# Antibody Fv variants against primosomal replication protein N

The target is primosomal replication protein N.

Target sequence: MVVNPGNGGQPDNQLVLTGQLLKSAEVRTTPAGIPIARFVIAHQSRRSEAGQVRDVECRMSVVASGQALSAAVRQQPPGTWLKVTGFLSRAGYRAPDLRVALHALKIETVEIPVE

Starting Fv, numbered sequentially along each chain: VH: QVQLPESGPRLVKPSETLSLTCSVSGESVSNKKALWTWIRQHPGKGLEWIGNISGSGITKYSPSLKTRLTISIDTSKNQFYLRLNSATAADTAVYYCARLVITQDEVLLEEEVDEVWGQGTTVTVSS VL: DIVMTQSPLSLPVTPGEPASISCRSSQSLLFQPDKQALDWYLQKPGQSPQLLIYLASNRASGVPDRFSGSGSGTYFTLKISRVEAEDVGVYYCMQALRYPETFGQGTKVEIK

Modelled complex:
Amino acid sequence: MVVNPGNGGQPDNQLVLTGQLLKSAEVRTTPAGIPIARFVIAHQSRRSEAGQVRDVECRMSVVASGQALSAAVRQQPPGTWLKVTGFLSRAGYRAPDLRVALHALKIETVEIPVE
Amino acid sequence: QVQLPESGPRLVKPSETLSLTCSVSGESVSNKKALWTWIRQHPGKGLEWIGNISGSGITKYSPSLKTRLTISIDTSKNQFYLRLNSATAADTAVYYCARLVITQDEVLLEEEVDEVWGQGTTVTVSS
Amino acid sequence: DIVMTQSPLSLPVTPGEPASISCRSSQSLLFQPDKQALDWYLQKPGQSPQLLIYLASNRASGVPDRFSGSGSGTYFTLKISRVEAEDVGVYYCMQALRYPETFGQGTKVEIK
């Protein structure tokens, strides 16, 4: 196991992804009173990969836990550009195609240049 | 409706291979959303997960059985199989096959779970 | 392996009364802030196990609403609000956080 010394002895797990909010975030509260927002961002960019430029697109399920993070997205309309910083974790259980979700540590509204 | 009858010998001698078949009706065994699972229930004890195989052929095995265990699919017969080498008396159990399908909403990540078990077949490992 | 411990192991009940079964795991079953990889099964006499509750609190299809599940982390509870005669059998909790999936010892529910 490879660890980053500046990461409390834990292996690296960091993702930063910017995309558009597809639908209003769904917010539910745990029995302990913790709000949890779930939403999907749609990413689009152009990347150079193996010397070739191509369009890159993906959709990422995001989990934003706690008052501050959930509040950052709760009232954002669809189409809002969000930059999400966090870590990947499993999204499902017992399934043959295990999916991942981005667990947010930071959410920022960003401006994306008009094409 | 999916049905999952188990079949195979009811008596297996020690050191021989325990081989069981789960016949799947009502659905293709190659369904990529399905996990095809073997579970056993020991006399007077609880349930033990053995392993599974996805409709696409990816297997997961219990670590305690992994060195003796093979699970496989035959799409032409619509069956999946359990093969447990070097049987011992500790392998005496009722063996179940099961089908698990989980559908998950992309946005809410809410799961819908459908699981069906076969009727079970008793296997005794004895001289 | 994650060890699952049920209590009680035998539960005599009177029809119409509530029943409660607890399940403890040797480690947390949390895999998202609000999701627990804990399922409940019922094995009625002479039958194979059937899924009753998944993810600690969701009823499987066709399961009556008198069954409810709760709990988080390492402690979970299955409740039957009003026991009926058809509810007899052995109840198992199962963790699905890590392979191998592991079951509790079972709780035999029977009519007094």

Every structure and binding outcome described here is computed, and none is measured.

## Heavy-chain CDR-H3 and CDR-H1

The first variant carries heavy V107E in CDR-H3, where the valine rests against target Val40. The sequence containing V107E is predicted to bind more tightly than the starting design, the initial reference. Heavy Glu107 keeps the Val40 contact and adds a salt bridge to target Lys23, while heavy Leu108 gains a backbone hydrogen bond to target Arg38. Glutamate probably suits the site because its methylene groups can pack while its carboxylate reaches a positive charge. This variant becomes the reference.

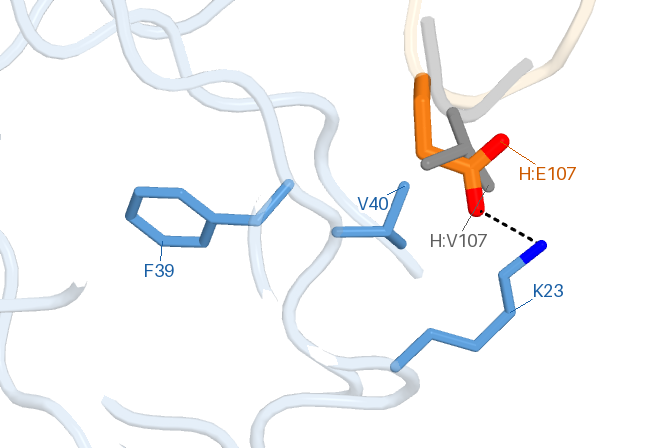
Heavy V107E is shown with target Lys23, Phe39 and Val40, with the old side chain gray, the new one orange and target residues blue. Here and below, any dashes link polar atoms that lie close in one sampled model; the discussion ignores those that don't recur across predictions.

Heavy L35P replaces a CDR-H1 leucine that touches target Ala95 and Pro96. With this mutation, predicted affinity falls far below that of the reference. The proline contacts target Arg94 and Pro96, but heavy Gln104 loses its hydrogen bond to target Ala91 and heavy Glu106 its salt bridge to target Arg59. Proline restricts the backbone and lacks an amide hydrogen, so it may distort CDR-H1 and displace neighboring CDR-H3.

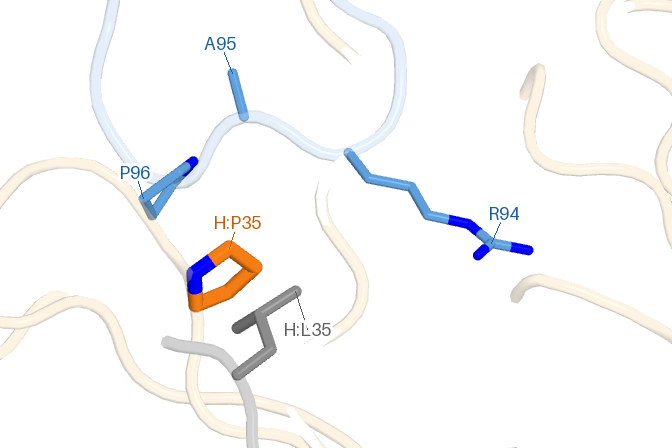
Heavy L35P is shown with target Arg94, Ala95 and Pro96.

## Light-chain loops around target Arg90 to Arg94

Light E101S changes a CDR-L3 glutamate that forms a salt bridge with target Arg94. The modelled complex with this variant binds less tightly than the reference. Serine makes no stable contact with the target, and light Met94 also loses touch with Arg94. A short, neutral side chain seems unable to replace the charge pairing.

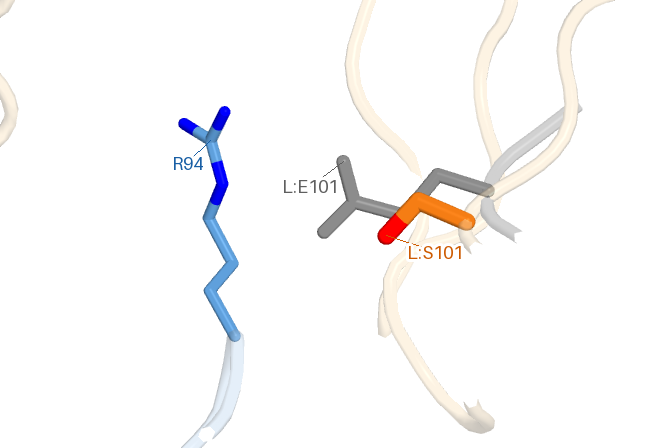
Light E101S is shown with target Arg94.

Light A96G removes a CDR-L3 methyl group that lies against target Tyr93 and Arg94. If tested, this variant is expected to come out ahead of the reference. The glycine backbone forms a hydrogen bond with the backbone of Arg94, and light Ala37 now meets Tyr93. Light Phe31 also reaches target Ala91, and heavy Lys60 reaches target Pro96. Removing the methyl group probably lets the main chains approach more closely. The reference now carries heavy V107E and light A96G.

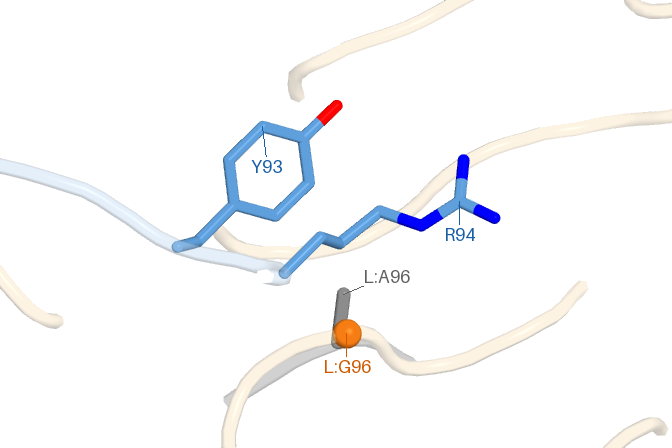
Light A96G is shown with target Tyr93 and Arg94.

Light E101F puts an aromatic ring in place of the glutamate, which in this reference both packs and pairs with target Arg94. Our model suggests that E101F severely hinders recognition of the target. Phenylalanine still touches Arg94, but the salt bridge is gone and heavy-chain contacts rearrange, with heavy Ile102 leaving target Tyr93. Together with the serine result, this suggests that the position needs a negative charge and that bulk is no substitute.

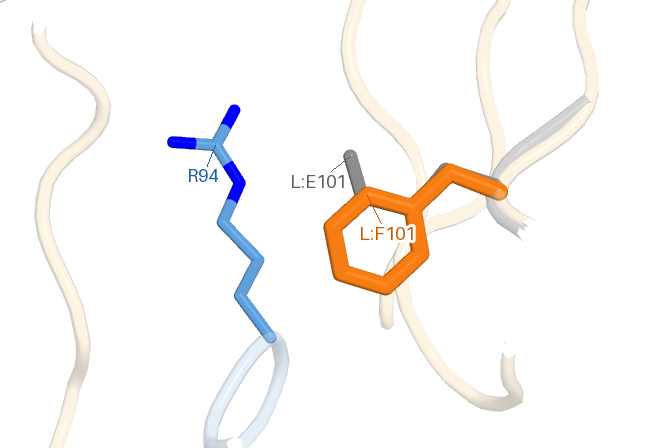
Light E101F is shown with target Arg94, with the old binder superimposed on the new pose.

Light F31V alters a CDR-L1 phenylalanine that lies across target Arg90, Ala91, Gly92 and Tyr93. The sequence containing F31V is predicted to bind far more loosely than the reference. Valine reaches only Arg90 and Gly92, and adjacent light Gln32 loses its hydrogen bonds to target His103 and the Arg90 backbone. The small, branched side chain probably cannot cover this stretch as a flat ring does.

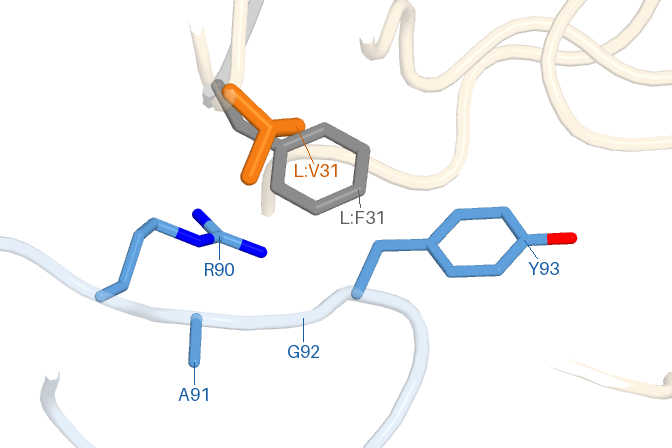
Light F31V is shown with target Arg90, Ala91, Gly92 and Tyr93.

Light G96V adds a branched side chain where glycine makes its backbone hydrogen bond with target Arg94. Computed affinity drops sharply relative to the reference. Valine packs against target Tyr93 and Arg94, as alanine does, but the hydrogen bond disappears and light Phe31 loses contact with target Arg90 and Ala91. Glycine outperforms both alternatives, which suggests that a side chain here holds the backbones apart.

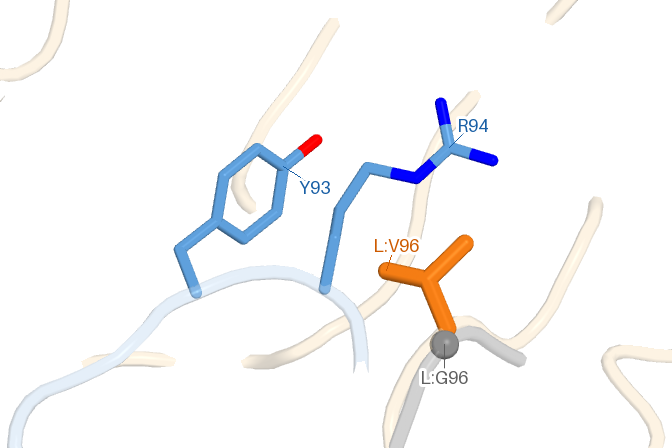
Light G96V is shown with target Tyr93 and Arg94.

Light F31L substitutes leucine for the ring spanning target Arg90 to Tyr93. The complex with this variant is predicted to bind much less tightly than the reference. Leucine touches only target Gly92, and light Gln32 loses the same hydrogen bonds as in F31V. Since both aliphatic replacements fare poorly, the breadth and flatness of phenylalanine probably matter beyond its hydrophobicity.

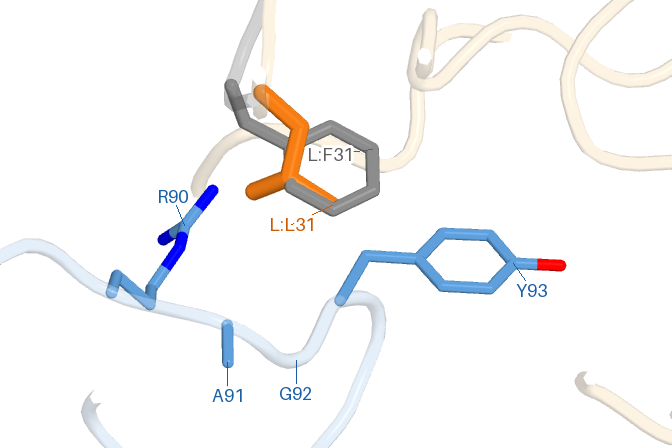
Light F31L is shown with target Arg90, Ala91, Gly92 and Tyr93.

## The target strands and the Tyr93 to Pro96 loop

Heavy L109V shortens a CDR-H3 leucine that contacts target Glu26, Arg28 and Arg38 and makes a backbone hydrogen bond to Arg28. In a test, this variant is expected to come out about level with the reference. Valine touches the same residues, although the hydrogen bond is absent. The retained packing appears sufficient, and the reference keeps leucine.

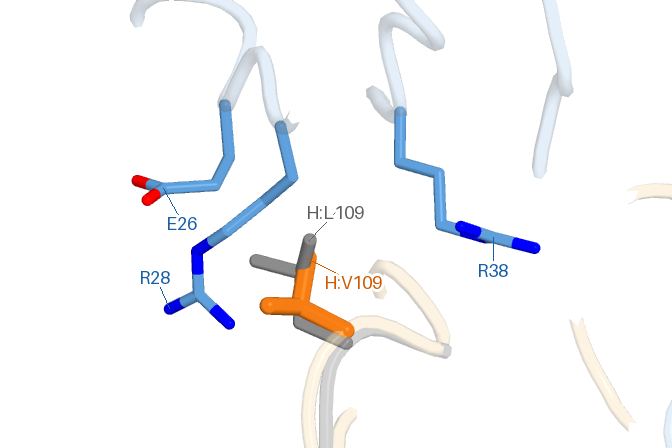
Heavy L109V is shown with target Glu26, Arg28 and Arg38.

Heavy L100Y replaces a CDR-H3 leucine that sits against target Arg94. Our model suggests that L100Y hinders recognition of the target. Tyrosine keeps that contact and adds a hydrogen bond to the backbone of target Tyr93. However, heavy Lys60 leaves target Pro96, light Pro33 leaves target Val63, and light Gln32 loses its hydrogen bond to target His103. Accommodating the larger ring may cost more across the interface than the new bond returns.

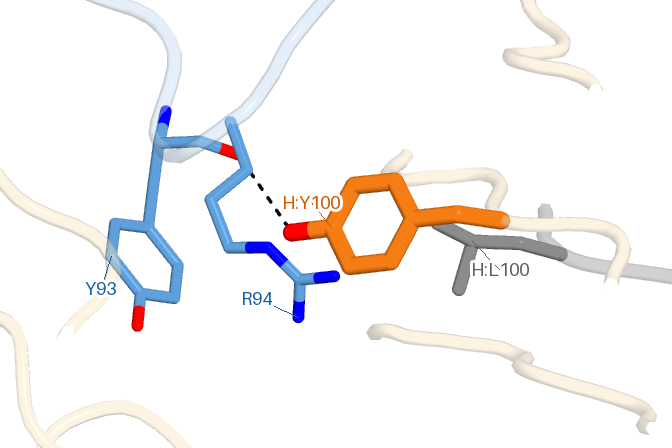
Heavy L100Y is shown with target Tyr93 and Arg94.

Heavy L35W enlarges the CDR-H1 leucine, which now touches only target Pro96. The sequence containing L35W is predicted to bind more loosely than the reference. Tryptophan reaches target Ala95 as well as Pro96, but light Phe31 loses target Ala91 and light Pro33 loses target His103. The bulky indole may shift the target against the light chain. Leucine remains the best residue tried at this position.

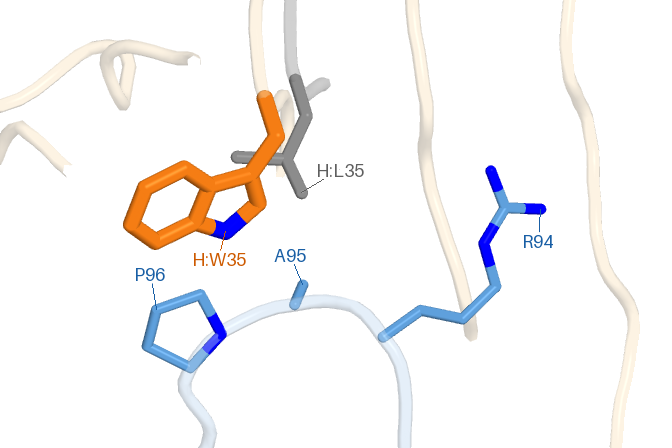
Heavy L35W is shown with target Arg94, Ala95 and Pro96.

Light D39S changes a CDR-L1 aspartate that packs against target Tyr93, forms a hydrogen bond with it and makes a salt bridge to target Arg94. With this mutation, predicted affinity decreases greatly relative to the reference. Serine only grazes Tyr93, and both polar interactions are lost. Farther away, heavy Glu106 loses its backbone hydrogen bond to target Ser61. The carboxylate probably matters because it secures adjacent target side chains at once.

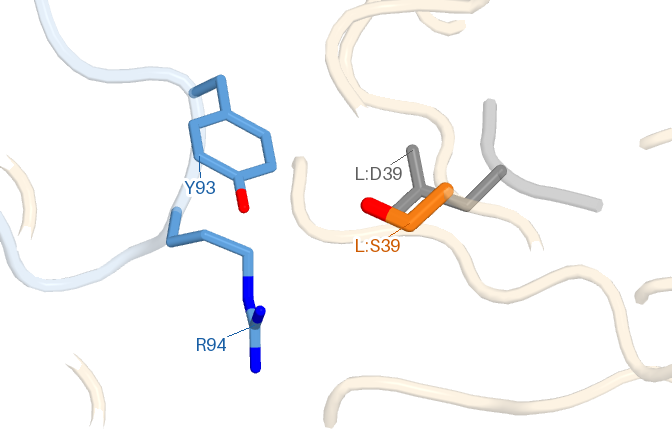
Light D39S is shown with target Tyr93 and Arg94.

## CDR-H3 near target Ala91

Heavy Q104L replaces a glutamine that forms a hydrogen bond to the backbone of target Ala91. The modelled complex with this variant binds less tightly than the reference. Leucine lies against target Ala91 and Arg99, but its side chain cannot make the hydrogen bond, and heavy Glu106 loses its salt bridge to target Arg59. The glutamine amide may help position this part of CDR-H3 in a way that nonpolar contact does not.

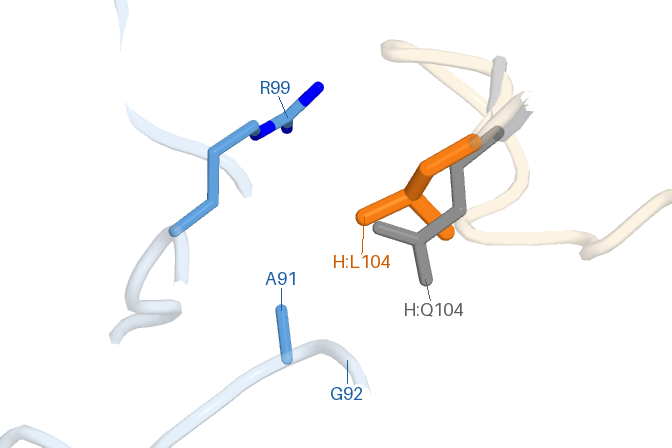
Heavy Q104L is shown with target Ala91, Gly92 and Arg99.

Heavy L108F changes a leucine that touches target Ser61 and Ala91 and makes a backbone hydrogen bond to target Arg38. If tested, it is predicted to come out roughly level with the reference. Phenylalanine contacts target Glu26 instead, while heavy Leu109 moves from target Glu26 and Arg28 to Ser61, and heavy Gln104 gains a hydrogen bond to target Arg99. The neighboring hydrophobic residues partly exchange partners, which may balance the losses. The mutation is not carried forward.

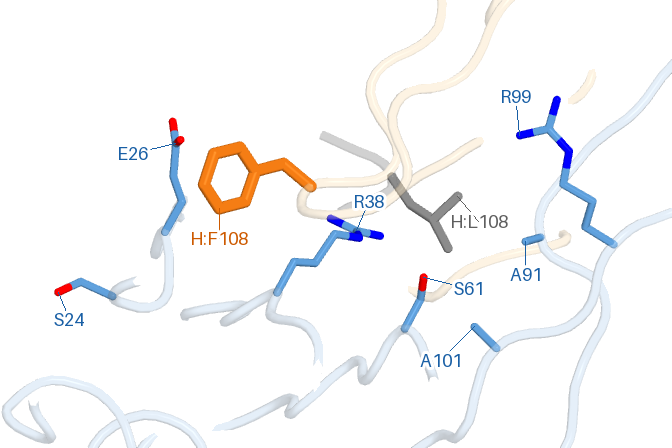
Heavy L108F is shown with target Glu26, Arg38, Ser61, Ala91 and Arg99 among the nearby residues.

## The interface as a whole

The best design combines heavy V107E/light A96G. It is predicted to bind far better than the starting Fv, and its interface is modelled with confidence.

Final Fv sequence: VH: QVQLPESGPRLVKPSETLSLTCSVSGESVSNKKALWTWIRQHPGKGLEWIGNISGSGITKYSPSLKTRLTISIDTSKNQFYLRLNSATAADTAVYYCARLVITQDEELLEEEVDEVWGQGTTVTVSS VL: DIVMTQSPLSLPVTPGEPASISCRSSQSLLFQPDKQALDWYLQKPGQSPQLLIYLASNRASGVPDRFSGSGSGTYFTLKISRVEAEDVGVYYCMQGLRYPETFGQGTKVEIK

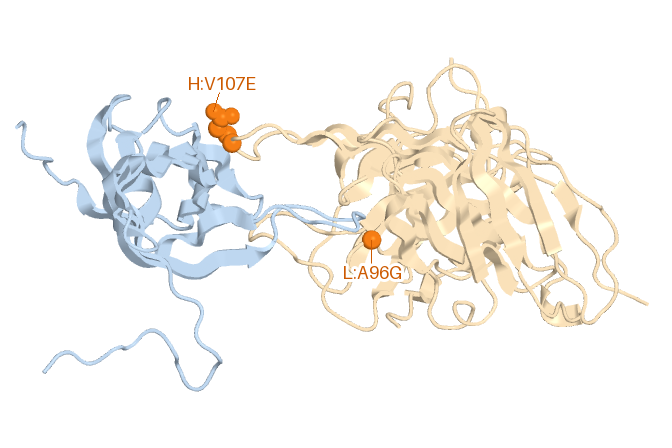
The final complex is shown with the target pale blue, the binder pale orange and the side chains that differ from the start as orange spheres.

The predictions favor a binder that closely surrounds the target segment from Arg90 to Pro96. Target Arg94 calls for acidic partners, particularly light Asp39, which also holds target Tyr93, and light Glu101. Heavy Glu115 and light Tyr41 engage the same arginine, although no variant tests them. Light position 31 favors a broad aromatic ring, and light position 96 favors glycine, which allows backbone pairing. Leucine is the preferred fit among the residues tried at heavy positions 35 and 100.

Along CDR-H3, the predictions favor a hydrogen-bonding glutamine at heavy position 104 and a glutamate at heavy position 107, facing target Lys23. Heavy positions 108 and 109 are more tolerant, each accepting the hydrophobic replacement tried with no clear change in predicted affinity.

The changes to avoid are neutralizing the acids around target Arg94, replacing light Phe31 with an aliphatic residue, adding a side chain at light position 96 and making heavy position 104 nonpolar. Proline at heavy position 35 is also disfavored, as are large aromatics at heavy positions 35 and 100, where a new local contact comes with losses elsewhere in the modelled interface.